Client: The target is a thioesterase from Gammaproteobacteria: MEGLGFHRMVGTDPSGRAVVEYRVADHHCHAVAQGGYVTAWIDSAMARAVGAATNGEFGANTLEIKVSFYRPAMRGQLVTAEGWLDKLGRQIAFAEGELRDESGTVIAKGSSTIKLGKFARPESG

The starting nanobody, numbered sequentially along its chain, is: DVQLVESGGGLVQPGGSLRLSCAASGRTIRLYTVGWFRQAPGKEREFVVAIYRYGDTNDAVSLEGRFTISRDNAKNTVYLQINSLRPEDTAVYYCASGLLRRNGDIPKASDFHYWGQGTLVTVSS

The two are predicted to dock like this:
Amino acid sequence: MEGLGFHRMVGTDPSGRAVVEYRVADHHCHAVAQGGYVTAWIDSAMARAVGAATNGEFGANTLEIKVSFYRPAMRGQLVTAEGWLDKLGRQIAFAEGELRDESGTVIAKGSSTIKLGKFARPESG
Amino acid sequence: DVQLVESGGGLVQPGGSLRLSCAASGRTIRLYTVGWFRQAPGKEREFVVAIYRYGDTNDAVSLEGRFTISRDNAKNTVYLQINSLRPEDTAVYYCASGLLRRNGDIPKASDFHYWGQGTLVTVSS
Repeated sequence: MEGLGFHRMVGTDPSGRAVVEYRVADHHCHAVAQGGYVTAWIDSAMARAVGAATNGEFGANTLEIKVSFYRPAMRGQLVTAEGWLDKLGRQIAFAEGELRDESGTVIAKGSSTIKLGKFARPESG
Repeated sequence: DVQLVESGGGLVQPGGSLRLSCAASGRTIRLYTVGWFRQAPGKEREFVVAIYRYGDTNDAVSLEGRFTISRDNAKNTVYLQINSLRPEDTAVYYCASGLLRRNGDIPKASDFHYWGQGTLVTVSS
């Protein structure tokens, strides 16, 4: 996740909600933040919502993600990604997410289908 | 962890006014929804008012606009202004915070994950 411009973990709650702040940096941008970074910010929040709802027992493997872009995210902005679960099944979660600027204006909205995975410890560095 | 400390309760006469404070420590409350609940003797805890991350508010209609919430991000503090106090406003007032979004419904106590100890407001008859 290096290079995403992580600024702050705002918080999580056990109902399956996560809120994360990112700083929009030069390397995220052409004129404005590229859609791939906007997507990554929203995806991260939705994945963190799975961890929150499962008390850290399960990780998130995104199967599908759709993002609609409403407004540009601009260099230097502090943006807030929020993810939450619409449904948490035994193996599959359905999540939604949003990216907003400091005034609360929607930059993008997304949804995803997530496969729940148990944590495995990677043995590599 | 987040700690919330209410203050400003006391004995007041009917028709008077009172301002309660909710000071947060450990984390900034700018990025949380903060609400006030109250519990009168022998009654269930009930929602009073909330302020969401982006400044909009939601208040219980039965309180007729007598309760106003505000936030001072520099002091990491939320305030509850209570006007035209009535004997039925006698209760312990609790400050609470969570990551809930405004969704048109009255916030429930279960939507809030951090709570203060409460401050007693007594309105003399």

Consultant: All structures and binding effects here are computed, so treat them as plausible estimates, not measurements.

Client: True or false: L99P+R101E strengthens binding to the target.

Consultant: False; predicted binding weakens, with no reliable pose. In the binder's CDR3, L99 rests against target G11, T12 and V19, while R101 forms a salt bridge with target E98. Proline may distort the loop and glutamate may repel E98, but their effects can't be separated.

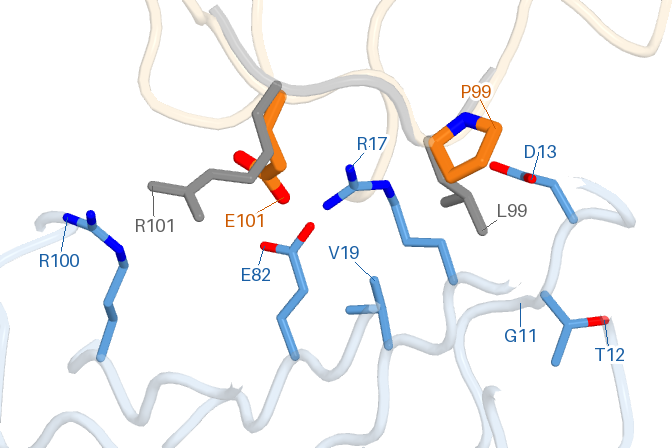
L99P+R101E overlaid on the earlier pose near target V19 and E82, with old side chains gray, new ones orange and target residues blue. Here and below, any dashes link polar atoms that lie close in one sampled model; the text follows the consensus of the predictions, so the two can differ.

Client: Does L99Q compromise binding relative to the running best?

Consultant: Yes, the prediction is worse and the pose uncertain. A polar amide probably suits the patch around target G11, T12 and V19 less well than leucine's hydrocarbon.

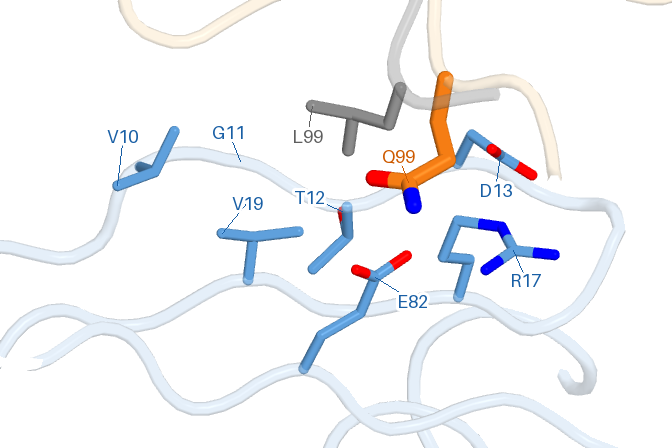
L99Q overlaid on the earlier pose near target G11, T12 and V19.

Client: True or false: Y54T would boost the binder's affinity.

Consultant: False; expected affinity drops, and no dependable pose emerges. The CDR2 tyrosine lies against target R100 and G104, which threonine may be too short to reach.

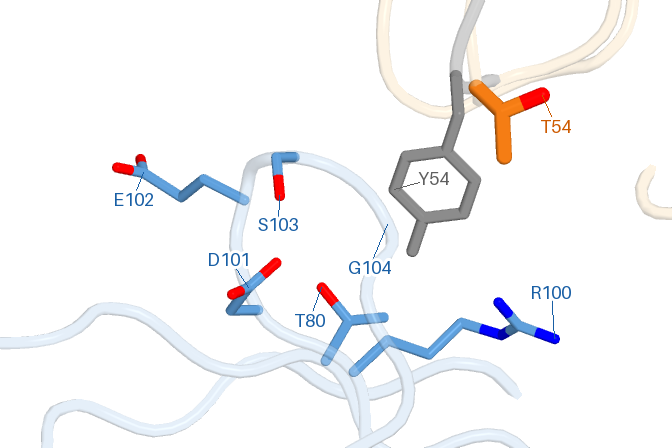
Y54T overlaid on the earlier pose near target R100 and G104.

Client: True or false: R53Y strengthens binding.

Consultant: False; modelled binding weakens, and the binder's placement is unclear. R53 in CDR2 pairs with target E82, a salt bridge that neutral tyrosine cannot make.

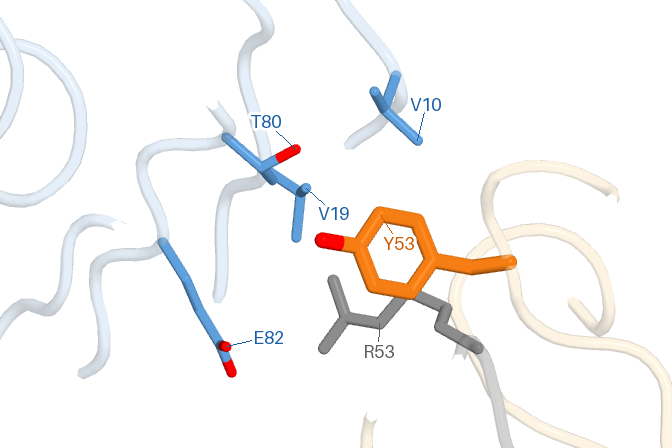
R53Y near target V19 and E82.

Client: Does R101D compromise binding?

Consultant: Yes, it is predicted to, leaving no convincing pose. Despite nearby positive target residues R17 and R100, arginine pairs with target E98 and leans on R17, E82 and W84. Short, negative aspartate probably loses that packing and repels the glutamates.

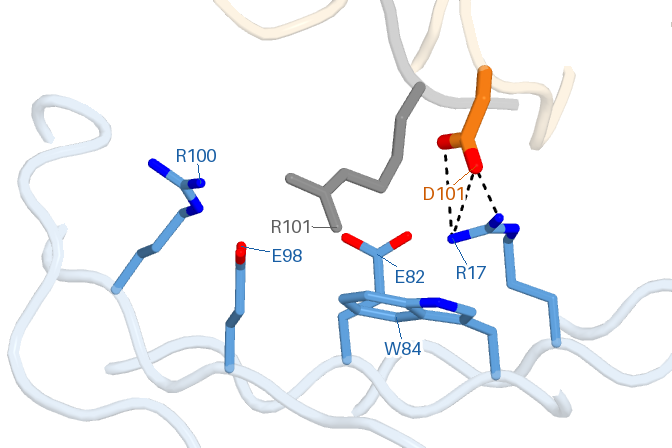
R101D near target E82, W84 and E98.

Client: True or false: I29L+H113Q would raise affinity.

Consultant: True, predicted affinity rises, and this candidate becomes the running best. Binder position 113 in CDR3 trades packing against target P14 for a hydrogen bond to D13. That may explain the gain, though I29L in CDR1, with no lasting target contact before or after, could contribute indirectly.

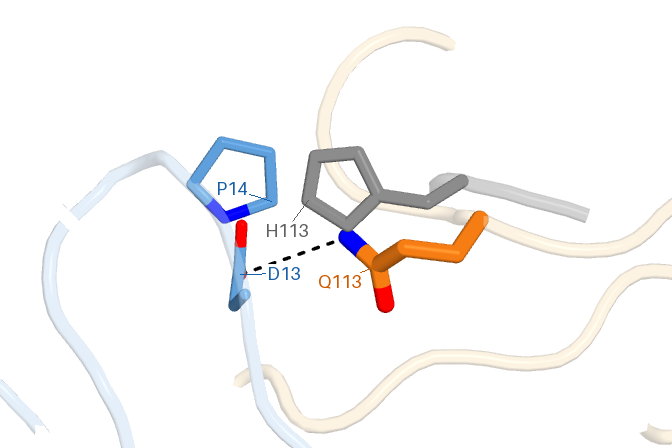
H113Q near target D13 and P14.

Client: True or false: Y54W+Q113F strengthens binding.

Consultant: False; computed binding is weaker. Binder W54 keeps target R100 and G104 and adds T80, while F113 rests on target D13 and P14 but cannot keep glutamine's hydrogen bond. That loss may matter, though either mutation could be responsible.

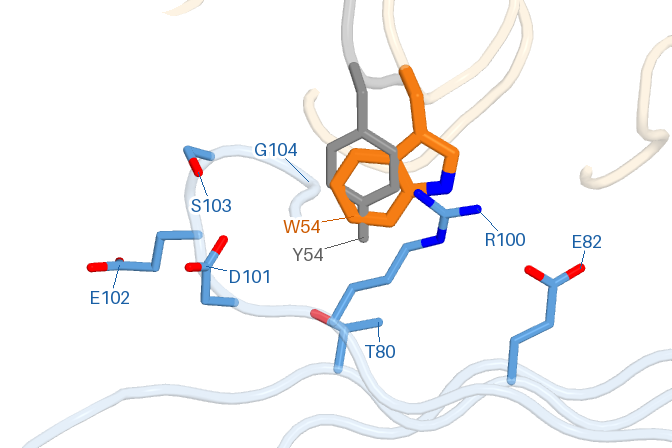
Y54W near target T80, R100 and G104.

Client: Does T28L+L31I compromise binding?

Consultant: Yes, severely in the prediction, with no trustworthy pose. In CDR1, T28 only grazes target R8, while L31 sits against target V10 and E21. Isoleucine's branching near the backbone might crowd that spot, but it isn't tested alone.

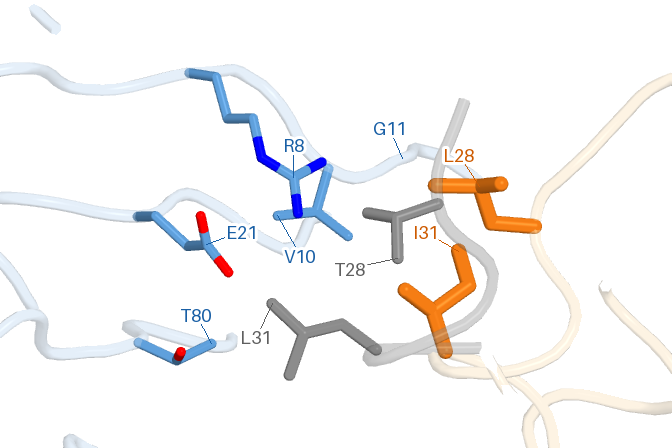
T28L+L31I near target R8, V10 and E21.

Client: True or false: R30H+R53G would boost affinity.

Consultant: False; expected affinity falls sharply, and the pose is unresolved. Binder R30 in CDR1 pairs with target E21, and R53 with target E82. Mostly neutral histidine and tiny glycine presumably forfeit both salt bridges.

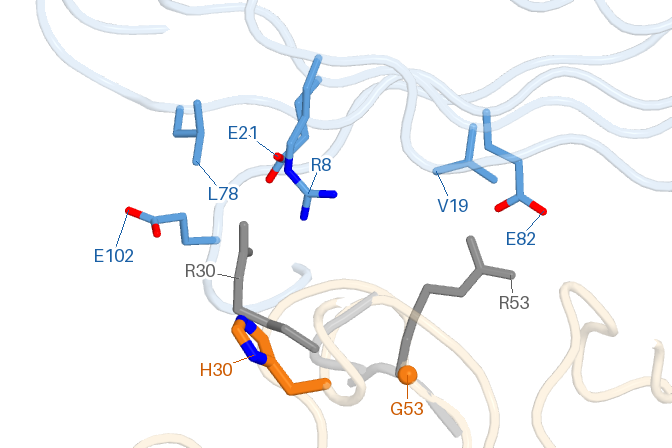
R30H+R53G overlaid on the earlier pose near target E21 and E82.

Client: True or false: L31G strengthens binding.

Consultant: True, predicted binding improves greatly, and the mutation is kept. Glycine gives up leucine's packing on target V10 and E21, merely brushing V10. Elsewhere, binder R30 gains a backbone hydrogen bond with target R8, binder R53 meets target V19, and binder Y54 reaches target S103. Removing bulk seems to let the surrounding loops settle closer.

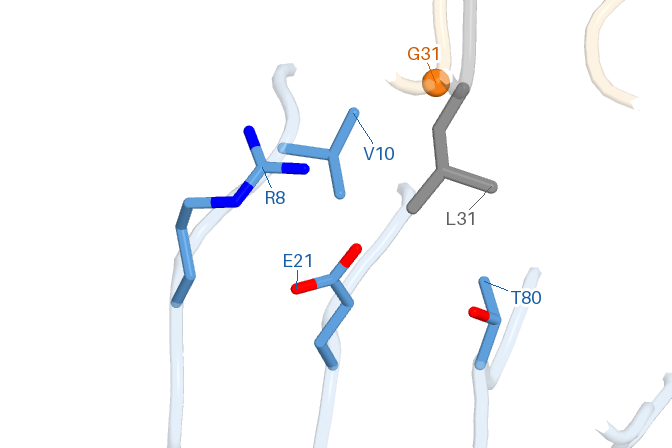
L31G near target V10 and E21.

Client: Does R30E compromise binding?

Consultant: Yes, the modelled loss is large. Arginine's salt bridge with target E21 and backbone hydrogen bond with R8 disappear, and glutamate only skims R8 and V10. Binder R101 also loses a salt bridge with target E82, and binder Q113 its packing on target D13. Pairing with E21 apparently outweighs arginine's repulsion from R8.

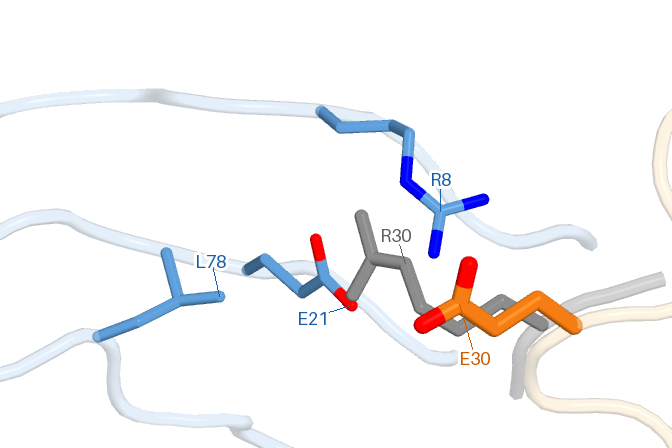
R30E near target R8 and E21.

Client: True or false: R101H would increase affinity.

Consultant: False; predicted affinity goes down. Histidine hydrogen-bonds to target E82, but gives up salt bridges with E82 and E98 and packing on R17 and W84. It probably lacks the necessary reach and charge.

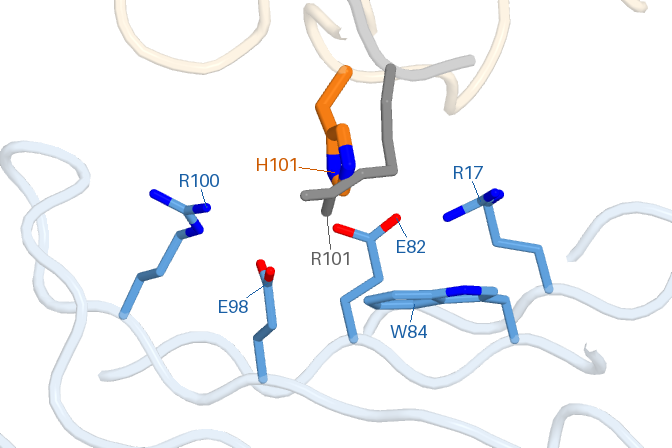
R101H near target E82, W84 and E98.

Client: True or false: Y32W+I106P strengthens binding.

Consultant: True, computed binding improves, and both mutations carry forward. In CDR1, tryptophan keeps tyrosine's hydrogen bond to the target V10 backbone and extends its packing from V10 to G11. Neither residue at binder position 106 touches the target consistently, though proline might stiffen CDR3. Either change could help.

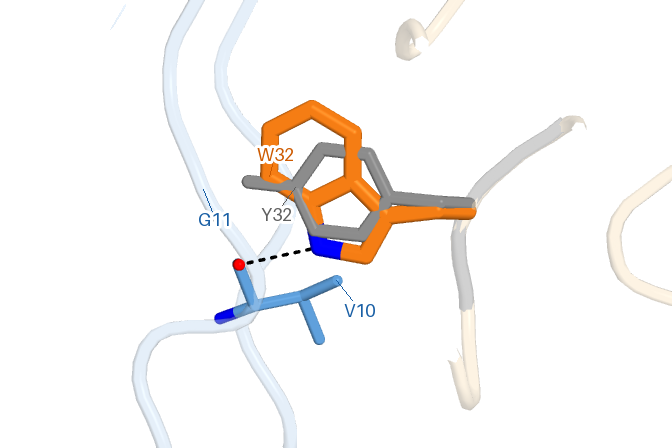
Y32W near target V10 and G11.

Client: Does R30K+L99I compromise binding?

Consultant: Yes, it is predicted to be much worse. Binder K30 keeps arginine's interactions with target R8 and E21. Binder I99 retains target G11 and T12 but exchanges V19 for D13 and R17. Losing that hydrophobic partner may hurt, though the contacts don't fully explain so large a drop.

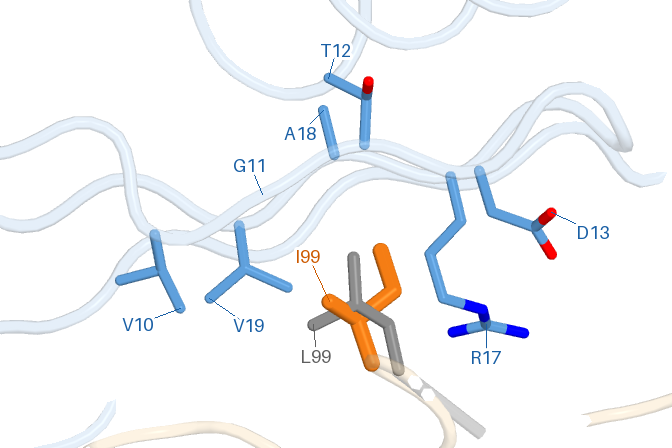
L99I near target D13, R17 and V19.

Client: True or false: L99I+R101K would boost affinity.

Consultant: False; expected affinity declines. Isoleucine again leaves target V19 and meets R17. Lysine keeps the salt bridge with target E98 but loses the one with E82, along with packing on R17 and W84. Arginine's broad, flat tip may matter as well as its charge, but neither mutation is isolated.

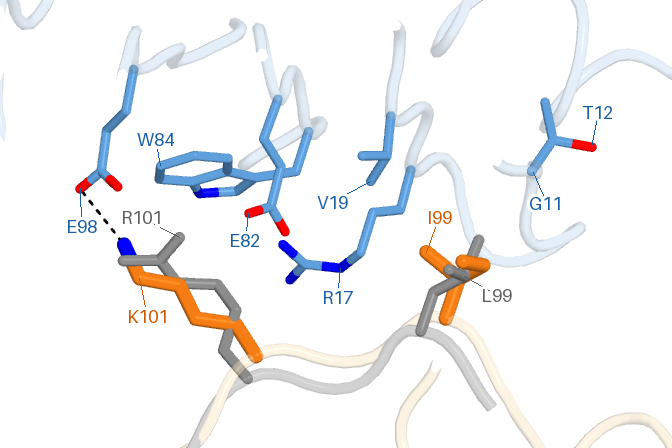
L99I+R101K near target V19, E82 and E98.

Client: True or false: T28D+Q113R strengthens binding.

Consultant: False; modelled binding gets weaker, even though binder D28 gains a salt bridge with target R8. Binder R113 keeps the hydrogen bond that glutamine now makes to the target T12 backbone, but shifts its packing from D13 to P14. These contacts don't clearly explain the loss.

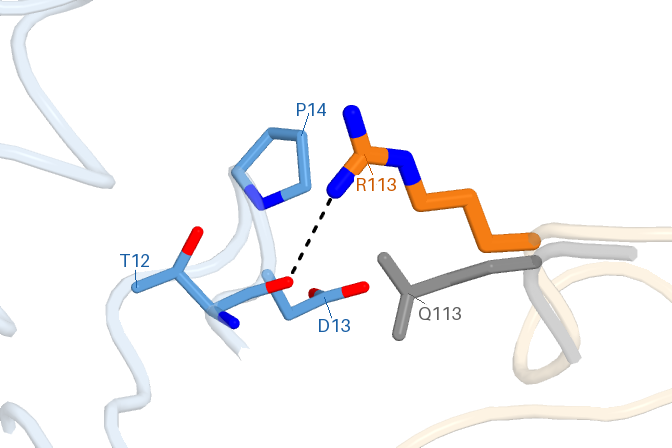
Q113R near target T12, D13 and P14.

Client: Does Y54R+L99I compromise binding?

Consultant: Yes, the predicted loss is large, with no credible pose. Binder Y54 covers target R100, E102, S103 and G104, where arginine removes the ring and may repel R100. L99I may also disturb the packing on target V19, so the cause remains ambiguous.

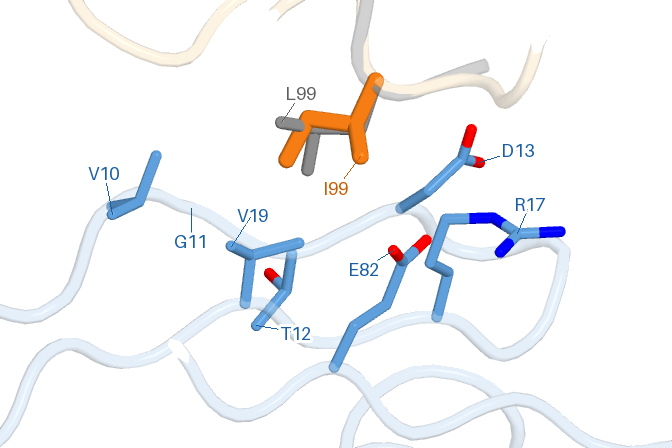
L99I overlaid on the earlier pose near target G11, T12 and V19.

Client: Which candidate is best overall?

Consultant: The one carrying I29L+L31G+Y32W+I106P+H113Q, predicted to bind far better than the start, with a confidently modelled interface: DVQLVESGGGLVQPGGSLRLSCAASGRTLRGWTVGWFRQAPGKEREFVVAIYRYGDTNDAVSLEGRFTISRDNAKNTVYLQINSLRPEDTAVYYCASGLLRRNGDPPKASDFQYWGQGTLVTVSS

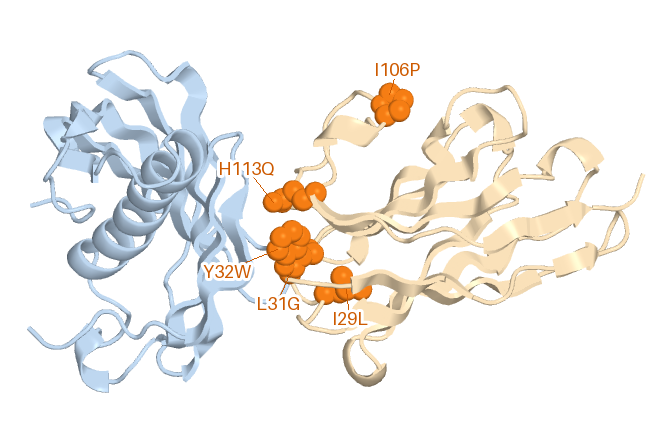
The final complex, with the target pale blue, the binder pale orange and the mutated side chains as orange spheres.

Client: What does this target want from a binder?

Consultant: The predictions favor long, positive side chains facing its glutamates: binder R30 at target E21, R53 at E82, and R101 at both E82 and E98. They also favor binder L99 against target G11, T12 and V19, and Y54 across the target loop near S103 and G104. Glycine at binder position 31 is the clearest single gain, apparently by making room. Tryptophan at 32 over target V10 and G11, and hydrogen-bonding glutamine at 113 beside target T12 and D13, look useful, though each arrives with another mutation.

The predictions argue against acidic residues at binder positions 30 and 101, removing the charge at 53, shrinking 54, or making 99 polar. Even L99I fares worse in every pairing tried, so shape appears to count alongside chemistry.